Researcher: The target is ribonuclease VapC from a Gammaproteobacteria bacterium: MKYMLDTNICIYAIKGGDPHLDQRLDKCETGDLVMSAITLGELETGFAKSRAPDAARQQAAAIFQAVSVAPFDEAAARAFGQVQSAAPAKRGAYDRQIAAHAISLGLPVVTNNERDFEGIPGLNVENWTTSTTTDRGADAQGNQASERPDP

The starting minibinder is: LKELLKKVKGFHMSRQEVLDYINLSIDELKKVKKETKDKEVKKESKEGIKELKKIRKEFIKDPNATLTETLRRTVNTLVVVQQAIDRANQ

Folding the sequences together gives this model.
């Protein structure tokens, strides 16, 4: 397990239309991808609201055959308490549960919006919907770490 | 057809595995078309075969076609036919 997909990334993967996400997914191998049981619950809620729930579920199941569903266990629940203490969310913030789950597993969260996870200590975040020119290449992190125009 | 949908490996599939899956999918829909007694299932199988052949041709010709998008289109085509089969069995 290398990456936890957030709910929005899972939705994008089902719907299509994001070539950057598709290109990054193409590089994944069996066992790389996991989703939280929290995310599965959100997806199942969306399927129940669909015009064709069974078709939507079949499509998603086929696409996610190689994506593991991680149970939201005691370790995830304890991490959630720590995350809520350090970076409280607004009401109904599934993002904090997903973040805590990823932290408890030692995994980065993959998202389409890094702002949803901003300020959570111990969380690594990747955005697979941005172009390769915005992923901060090997040297781009120096800009945020220093801000000085060093030689 | 449900068994074929379960065989998709998701995002792990290589280019050759995607091509093999498309070819298997075409063969399966040809069997469904031949064996079905339902007019709607026969129609949807025929249209599904046509769409899968188009997907295969585009995938072979375009080196920038992603495996994920090609797989997504293939699965969507199969799901349409499976839904027709499910309706016929009700």
């Amino acid at each position: 397990m290398k990456y936890m997909l957030d709910t929005n990334i899972c939705i994008y993967a089902i719907k299509g239309g994001d070539p950057h996400l598709d290109q990054r997914l193409d590089k994944c191998e069996t066992g790389d991808l996991v989703m939280s049981a929290i995310t599965l619950g959100e997806l199942e809620t969306g399927f129940a609201k669909s015009r064709a729930p069974d078709a939507a579920r079949q499509q998603a199941a086929a696409i996610f055959q190689a994506v593991s569903v991680a149970p939201f266990d005691e370790a995830a629940a304890r991490a959630f308490g720590q995350v809520q203490s350090a970076a409280p969310a607004k009401r109904g913030a599934y993002d904090r549960q997903i973040a805590a789950h990823a932290i408890s597993l030692g995994l980065p969260v993959v998202t389409n919006n890094e702002r949803d996870f901003e300020g959570i200590p111990g969380l690594n975040v990747e955005n697979w919907t941005t172009s390769t020119t915005t992923d901060r290449g090997a040297d781009a992190q120096g800009n945020q770490a220093s801000e000085r125009p060093d030689p | 057809l449900k068994e074929l949908l379960k065989k998709v490996k998701g995002f792990h599939m290589s280019r050759q595995e995607v091509l093999d899956y498309i070819n298997l999918s075409i063969d399966e829909l040809k069997k469904v078309k031949k064996e079905t007694k339902d007019k709607e299932v026969k129609k949807e199988s025929k249209e599904g075969i046509k769409e899968l052949k188009k997907i295969r041709k585009e995938f072979i010709k375009d080196p920038n076609a992603t495996l994920t998008e090609t797989l997504r289109r293939t699965v969507n085509t199969l799901v349409v036919v499976q839904q027709a089969i499910d309706r016929a069995n009700q």

Modeller: All the structures and binding effects here are computed rather than measured, and may be mistaken.

Researcher: The first design carries K6H and V8L. Binder Lys6 grazes target Gln65, and binder Val8 rests against target Ala62. What happens?

Modeller: Predicted binding is about the same. His6 makes a backbone hydrogen bond to Gln65, and Leu8 keeps the Ala62 contact, so the extra bulk seems to add little. The starting design remains the baseline.

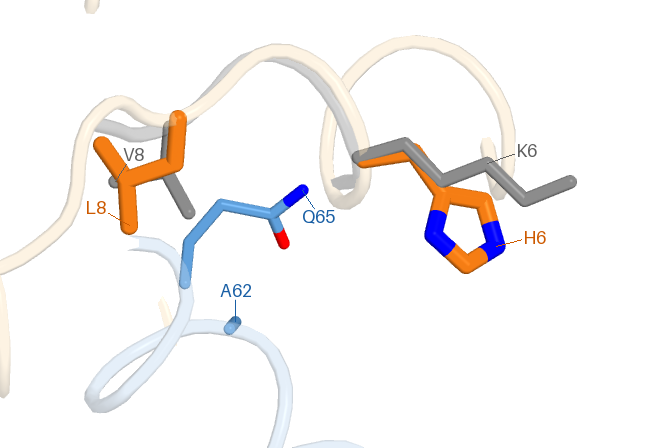
V8L and K6H near target Ala62 and Gln65, with old side chains gray, new ones orange and target residues blue. The close-ups each come from a single predicted structure, whose polar contacts are dashed; the text goes by what most predictions agree on, which may be fewer bonds.

Researcher: What about H12M with R72Y? Binder His12 hydrogen-bonds to target Thr30. Binder Arg72 forms a salt bridge with target Asp22, hydrogen-bonds to the Ala13 backbone and lies against Gly16.

Modeller: That design underperforms badly in silico, with no reliable pose. Methionine lacks histidine's polar ring, and tyrosine has no positive charge for Asp22, so either could be responsible.

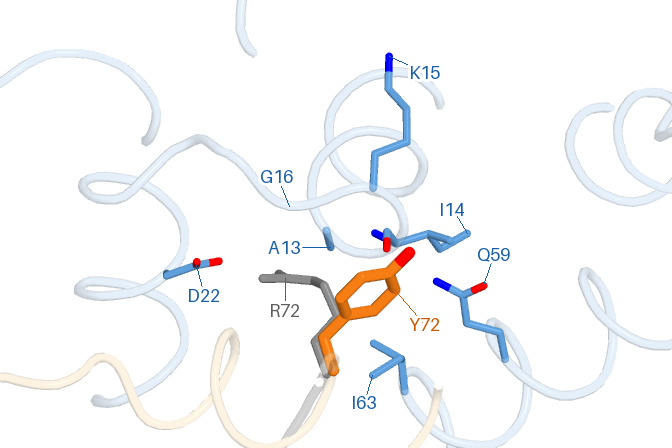
R72Y laid onto the baseline pose, near target Ala13, Gly16 and Asp22.

Researcher: And E69S with R72Q? Binder Glu69 sits near the like-charged target Asp22, Arg72's salt-bridge partner.

Modeller: A large predicted loss, and the binder has no settled placement. Removing Glu69 should ease repulsion, but that apparently cannot make up for a shorter, neutral residue at 72.

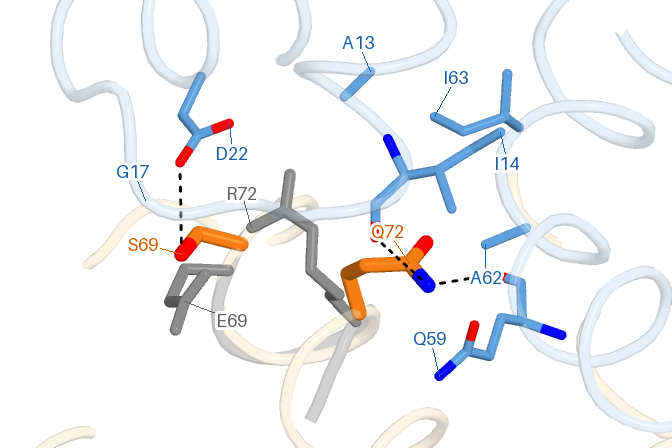
R72Q and E69S near target Ala13 and Asp22.

Researcher: Next, K2D and R72A. Binder Lys2 has no consistent target contact, whereas Arg72 reaches target Ala13, Gly16 and Asp22.

Modeller: The pair is expected to reduce affinity sharply, and the pose is uncertain. With Lys2 off the interface, losing the arginine is the likelier cause.

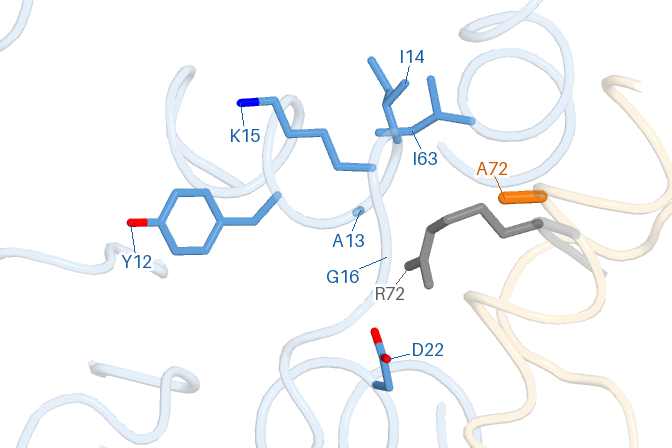
R72A near target Ala13, Gly16 and Asp22.

Researcher: How do F11I and T66S fare? Binder Phe11 nestles against target Leu25, Leu33 and Val67, and binder Thr66 touches target Asp22 and Gln23.

Modeller: They are predicted to boost binding and become part of the baseline. Ile11 contacts target Ile63, with a hydrogen bond between their backbones, while Ser66 hydrogen-bonds to target Asp26. Smaller side chains may let both loops settle into these bonds, though neither mutation can take sole credit.

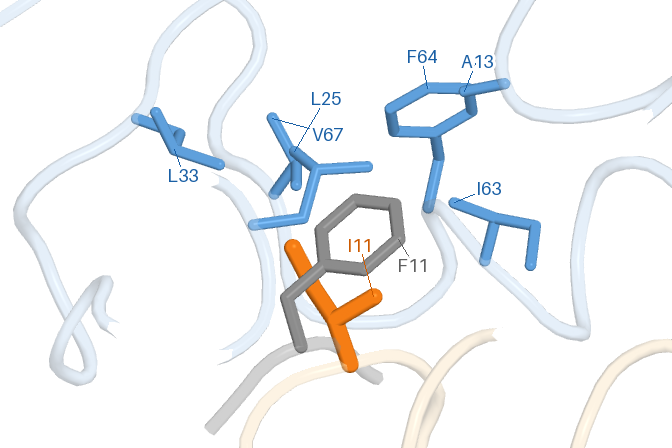
F11I among target Leu25, Leu33, Ile63 and Val67.

Researcher: Now L67F and L71E. Binder Leu67 hydrogen-bonds through its backbone to target Asp26, and binder Leu71 only brushes target Ala62.

Modeller: This is a much poorer predicted binder, without a trustworthy pose. Glutamate may put a charge in greasy surroundings, or phenylalanine may crowd the start of the binder's fourth helix.

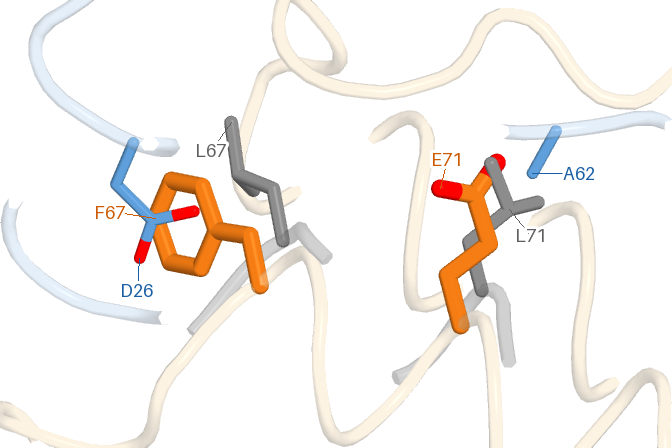
L67F and L71E near target Asp26 and Ala62.

Researcher: What of L67S with E69F? Those are the binder residues bonded to target Asp26 and close to target Asp22, respectively.

Modeller: Predicted binding falls steeply, and no clear pose emerges. Serine could still make the backbone bond, so the contacts offer little explanation. Lost leucine packing or the added aromatic bulk might disturb the helix.

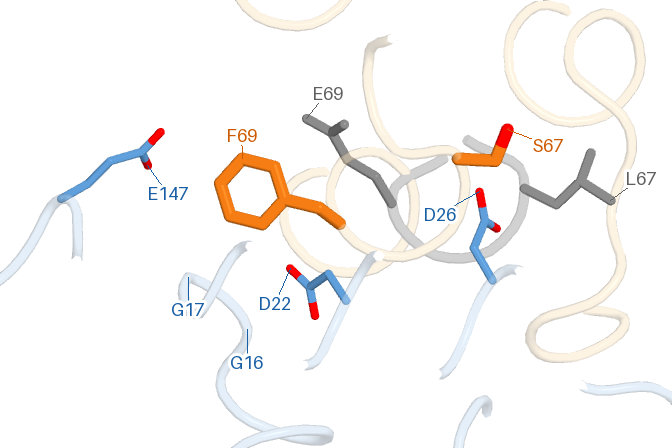
E69F and L67S near target Asp22 and Asp26.

Researcher: Then V8A and T68V. Binder Val8 touches target Ala62. Binder Thr68 leans on target Asp22 and bonds to Asp26 through both backbone and side chain.

Modeller: There is no real predicted change, so the baseline stays. Ala8 still touches Ala62. Val68 loses the hydroxyl bond but keeps the backbone bond and the Asp22 contact. The hydroxyl looks dispensable, although new contacts from binder Gly10 and Ile11 may compensate.

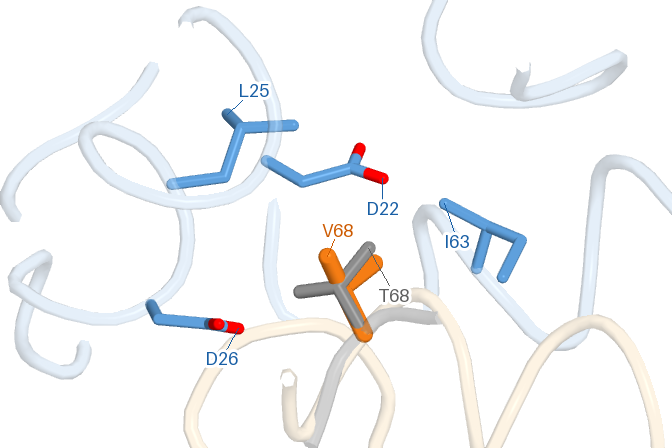
T68V near target Asp22, Leu25 and Asp26.

Researcher: What do K9S and L71F do? Binder Lys9 skims target Gln65 and Ala66, and Leu71 has only slight contact with target Ala62.

Modeller: They are predicted to diminish binding. Ser9 just grazes Ala66, while Phe71 presses against target Ala62 and Ile63. The added contact doesn't explain the loss; the ring may fit awkwardly, or the lysine may matter.

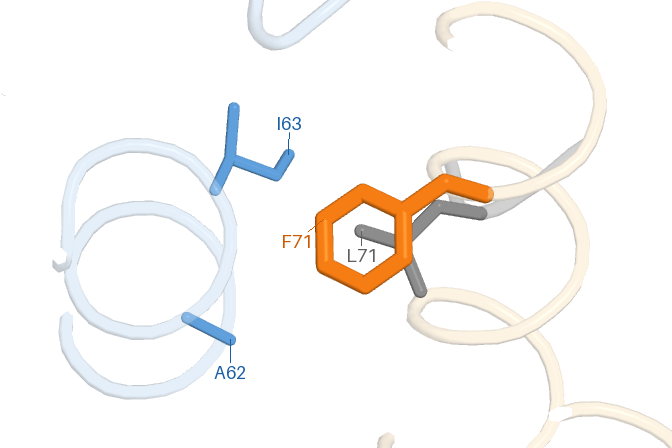
L71F beside target Ala62 and Ile63.

Researcher: And E69I with R72T, at the two charged binder positions beside target Asp22?

Modeller: The predicted loss is large, with no dependable pose. Threonine is short and uncharged, so it probably cannot span target Ala13 and Asp22 as arginine does.

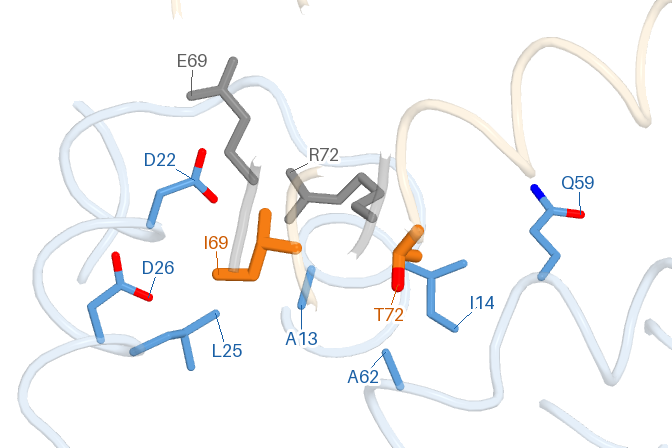
R72T and E69I near target Ala13, Asp22 and Asp26.

Researcher: Next come K9L and V75I. Binder Lys9 lightly touches target Gln65 and Ala66, and binder Val75 sits against target Ala62.

Modeller: This design underperforms by a wide margin in silico. Leu9 meets target Ala61 and Ile75 keeps Ala62, but binder Ile11 loses both its packing and its backbone bond with target Ile63. Either mutation might push that loop out of position.

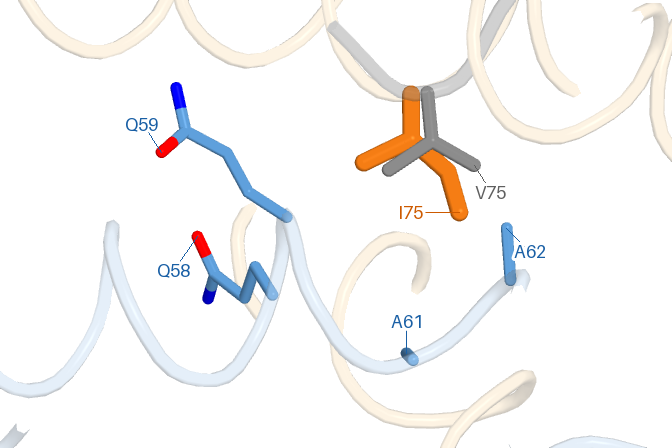
V75I near target Gln59, Ala61 and Ala62.

Researcher: What about V8P and S14P? Binder Val8 contacts target Ala62, and binder Ser14 has no regular partner on the target.

Modeller: Expected affinity is essentially unchanged, and so is the baseline. Pro8 keeps Ala62, Pro14 stays off the interface, and binder Lys9 gains a backbone bond to target Ala66. These loop positions seem to tolerate proline's rigidity.

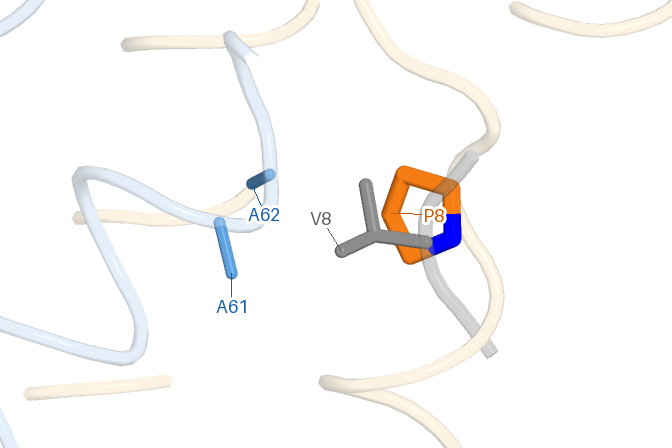
V8P beside target Ala61 and Ala62.

Researcher: Now H12I with R72Y. In this baseline, binder His12 lies along target Cys28, Glu29 and Thr30, bonding to the Cys28 backbone. Arg72 still pairs with target Asp22.

Modeller: It is a far poorer predicted binder and cannot be placed reliably. Isoleucine has no side-chain hydrogen bond to offer, and tyrosine again removes the salt bridge, so the causes remain entangled.

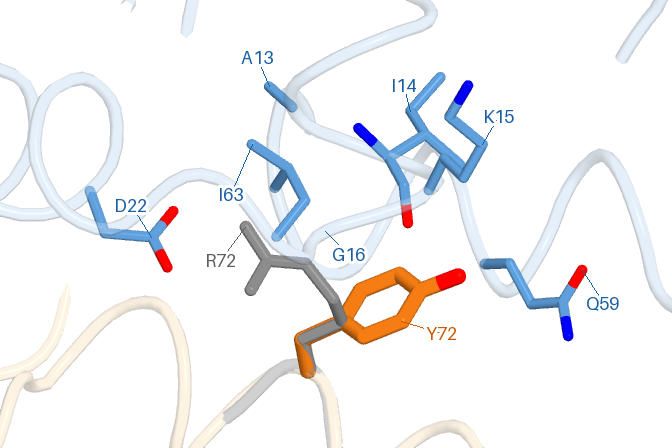
R72Y laid onto the baseline pose, near target Ala13, Gly16 and Asp22.

Researcher: How about L67H and T68V? Both original binder residues hydrogen-bond to target Asp26, and Thr68 also touches target Asp22.

Modeller: The design performs about like the baseline in silico and is not carried forward. Both backbone bonds survive, and Val68 lies against target Leu25 and Asp26. That suggests Asp26 relies mainly on the backbone here, as expected for an acid meeting the free NH groups at a helix's start.

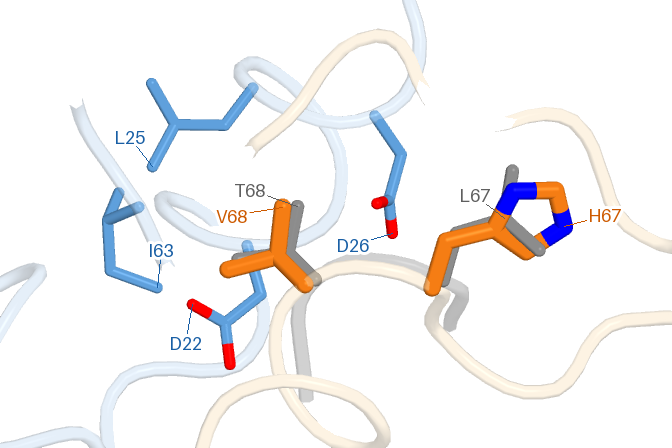
T68V and L67H near target Asp22, Leu25 and Asp26.

Researcher: And S66H with R72W? Binder Ser66 hydrogen-bonds to target Asp26, and Arg72 bridges target Ala13 and Asp22.

Modeller: These are expected to reduce affinity greatly, leaving no convincing pose. Tryptophan supplies size without charge, and histidine may be too large to reproduce serine's bond.

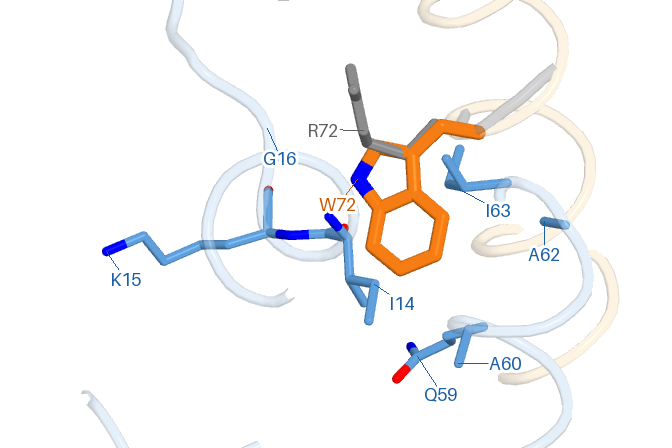
R72W laid onto the baseline pose, near target Gly16, Gln59 and Ile63.

Researcher: What happens with V8S and H12Y? Binder Val8 rests on target Ala62, and His12 runs along target Cys28 to Thr30.

Modeller: A predicted gain, and this becomes the baseline. Ser8 still touches Ala62, hydrogen-bonds to its backbone and makes a backbone bond to target Gln65. Tyr12 keeps the Cys28 to Thr30 contacts, reaches target Leu33, Ala66 and Val67, and bonds to the Leu33 backbone. Both plausibly help by combining packing with a hydroxyl that finds the target's main chain.

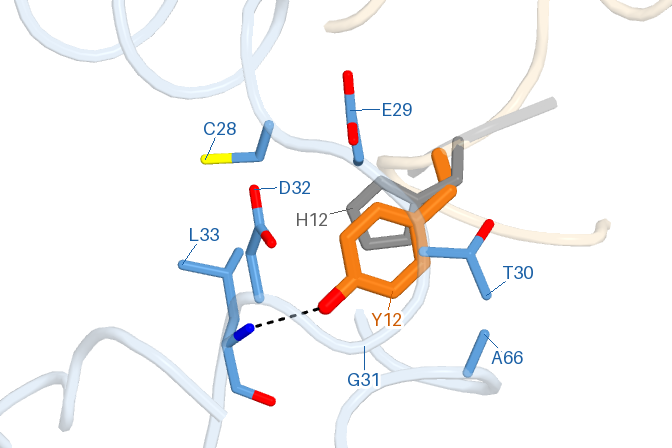
H12Y among target Cys28, Glu29, Thr30, Leu33 and Ala66.

Researcher: Next are K7N and S14N. Neither binder Lys7 nor Ser14 touches the target consistently.

Modeller: The design outperforms the baseline in silico and replaces it. Asn7 only grazes target Gln65, Asn14 has no lasting contact, and binder Ser8 loses its Gln65 bond. The contacts don't account for the gain, though asparagine may suit the shapes of these loops.

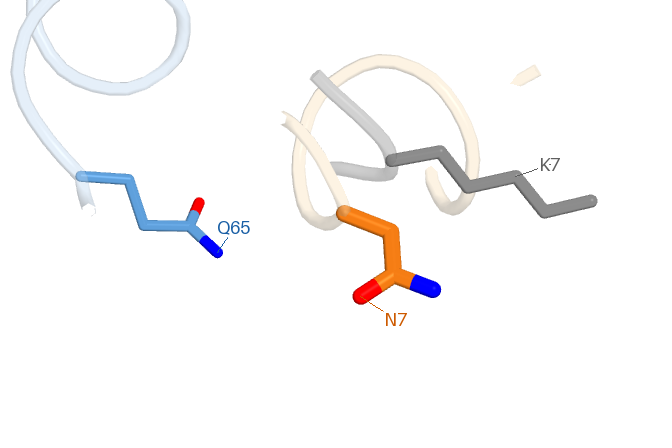
K7N beside target Gln65.

Researcher: What about G10W and Q82H? Binder Gly10 brushes target Ala62 and Ile63, and binder Gln82 brushes target Gln58.

Modeller: They are predicted to diminish binding severely. Trp10 lies against Ala62 and Ile63, and His82 hydrogen-bonds to Gln58. However, binder Ile11 loses its backbone bond to Ile63, and Tyr12 leaves target Leu33. Replacing glycine with so large a residue probably distorts the loop, though His82 cannot be ruled out.

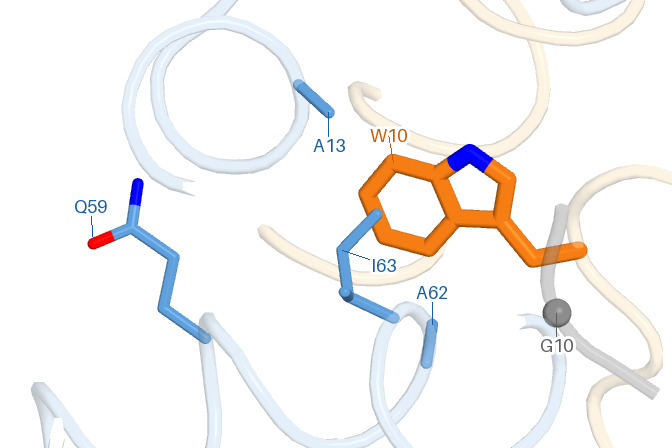
G10W near target Ala13, Gln59, Ala62 and Ile63.

Researcher: Which design comes out best overall?

Modeller: The one carrying K7N, V8S, F11I, H12Y, S14N and T66S. It is a far better predicted binder than the start, with a confidently modelled interface: LKELLKNSKGIYMNRQEVLDYINLSIDELKKVKKETKDKEVKKESKEGIKELKKIRKEFIKDPNASLTETLRRTVNTLVVVQQAIDRANQ

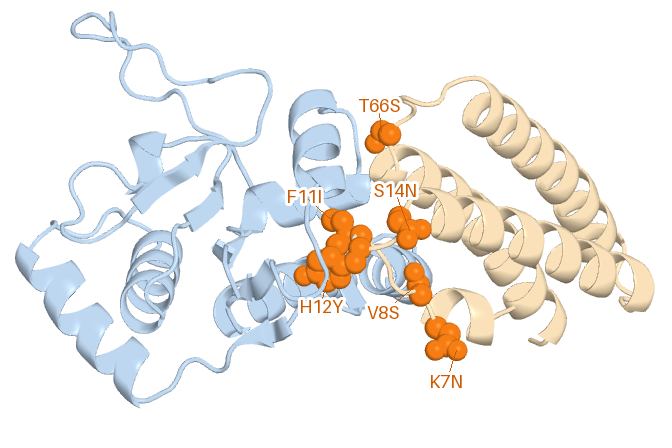
The final complex, with the target pale blue, the binder pale orange and side chains that differ from the start as orange spheres.

Researcher: So what does this target want from a binder?

Modeller: The predictions favor arginine at binder position 72, long and positive enough to reach the target's Ala13 backbone and Asp22. Every design replacing it shows a large predicted loss, though each carries another mutation too. They also favor a small hydroxyl at 66 and the backbone of 67 and 68 facing target Asp26. Further along that helix, binder Leu71, Val75, Asn76, Val79 and Gln83 cover target Ala55, Gln59, Ala62 and Ile63.

In the binder's first loop, they favor serine at 8 for target Ala62, isoleucine at 11 for target Leu25 and Ile63, and tyrosine at 12 reaching target Leu33. Asparagines at 7 and 14 are favored together, for unclear reasons.

They argue against extra bulk at binder 10, 71 or 75, charge at 71, and replacing Lys9, although all of that evidence comes from paired mutations. Removing Glu69 has no demonstrated benefit, despite its like-charged neighbor. Above all, they disfavor adding contacts at the cost of the loop's bonds to the target backbone.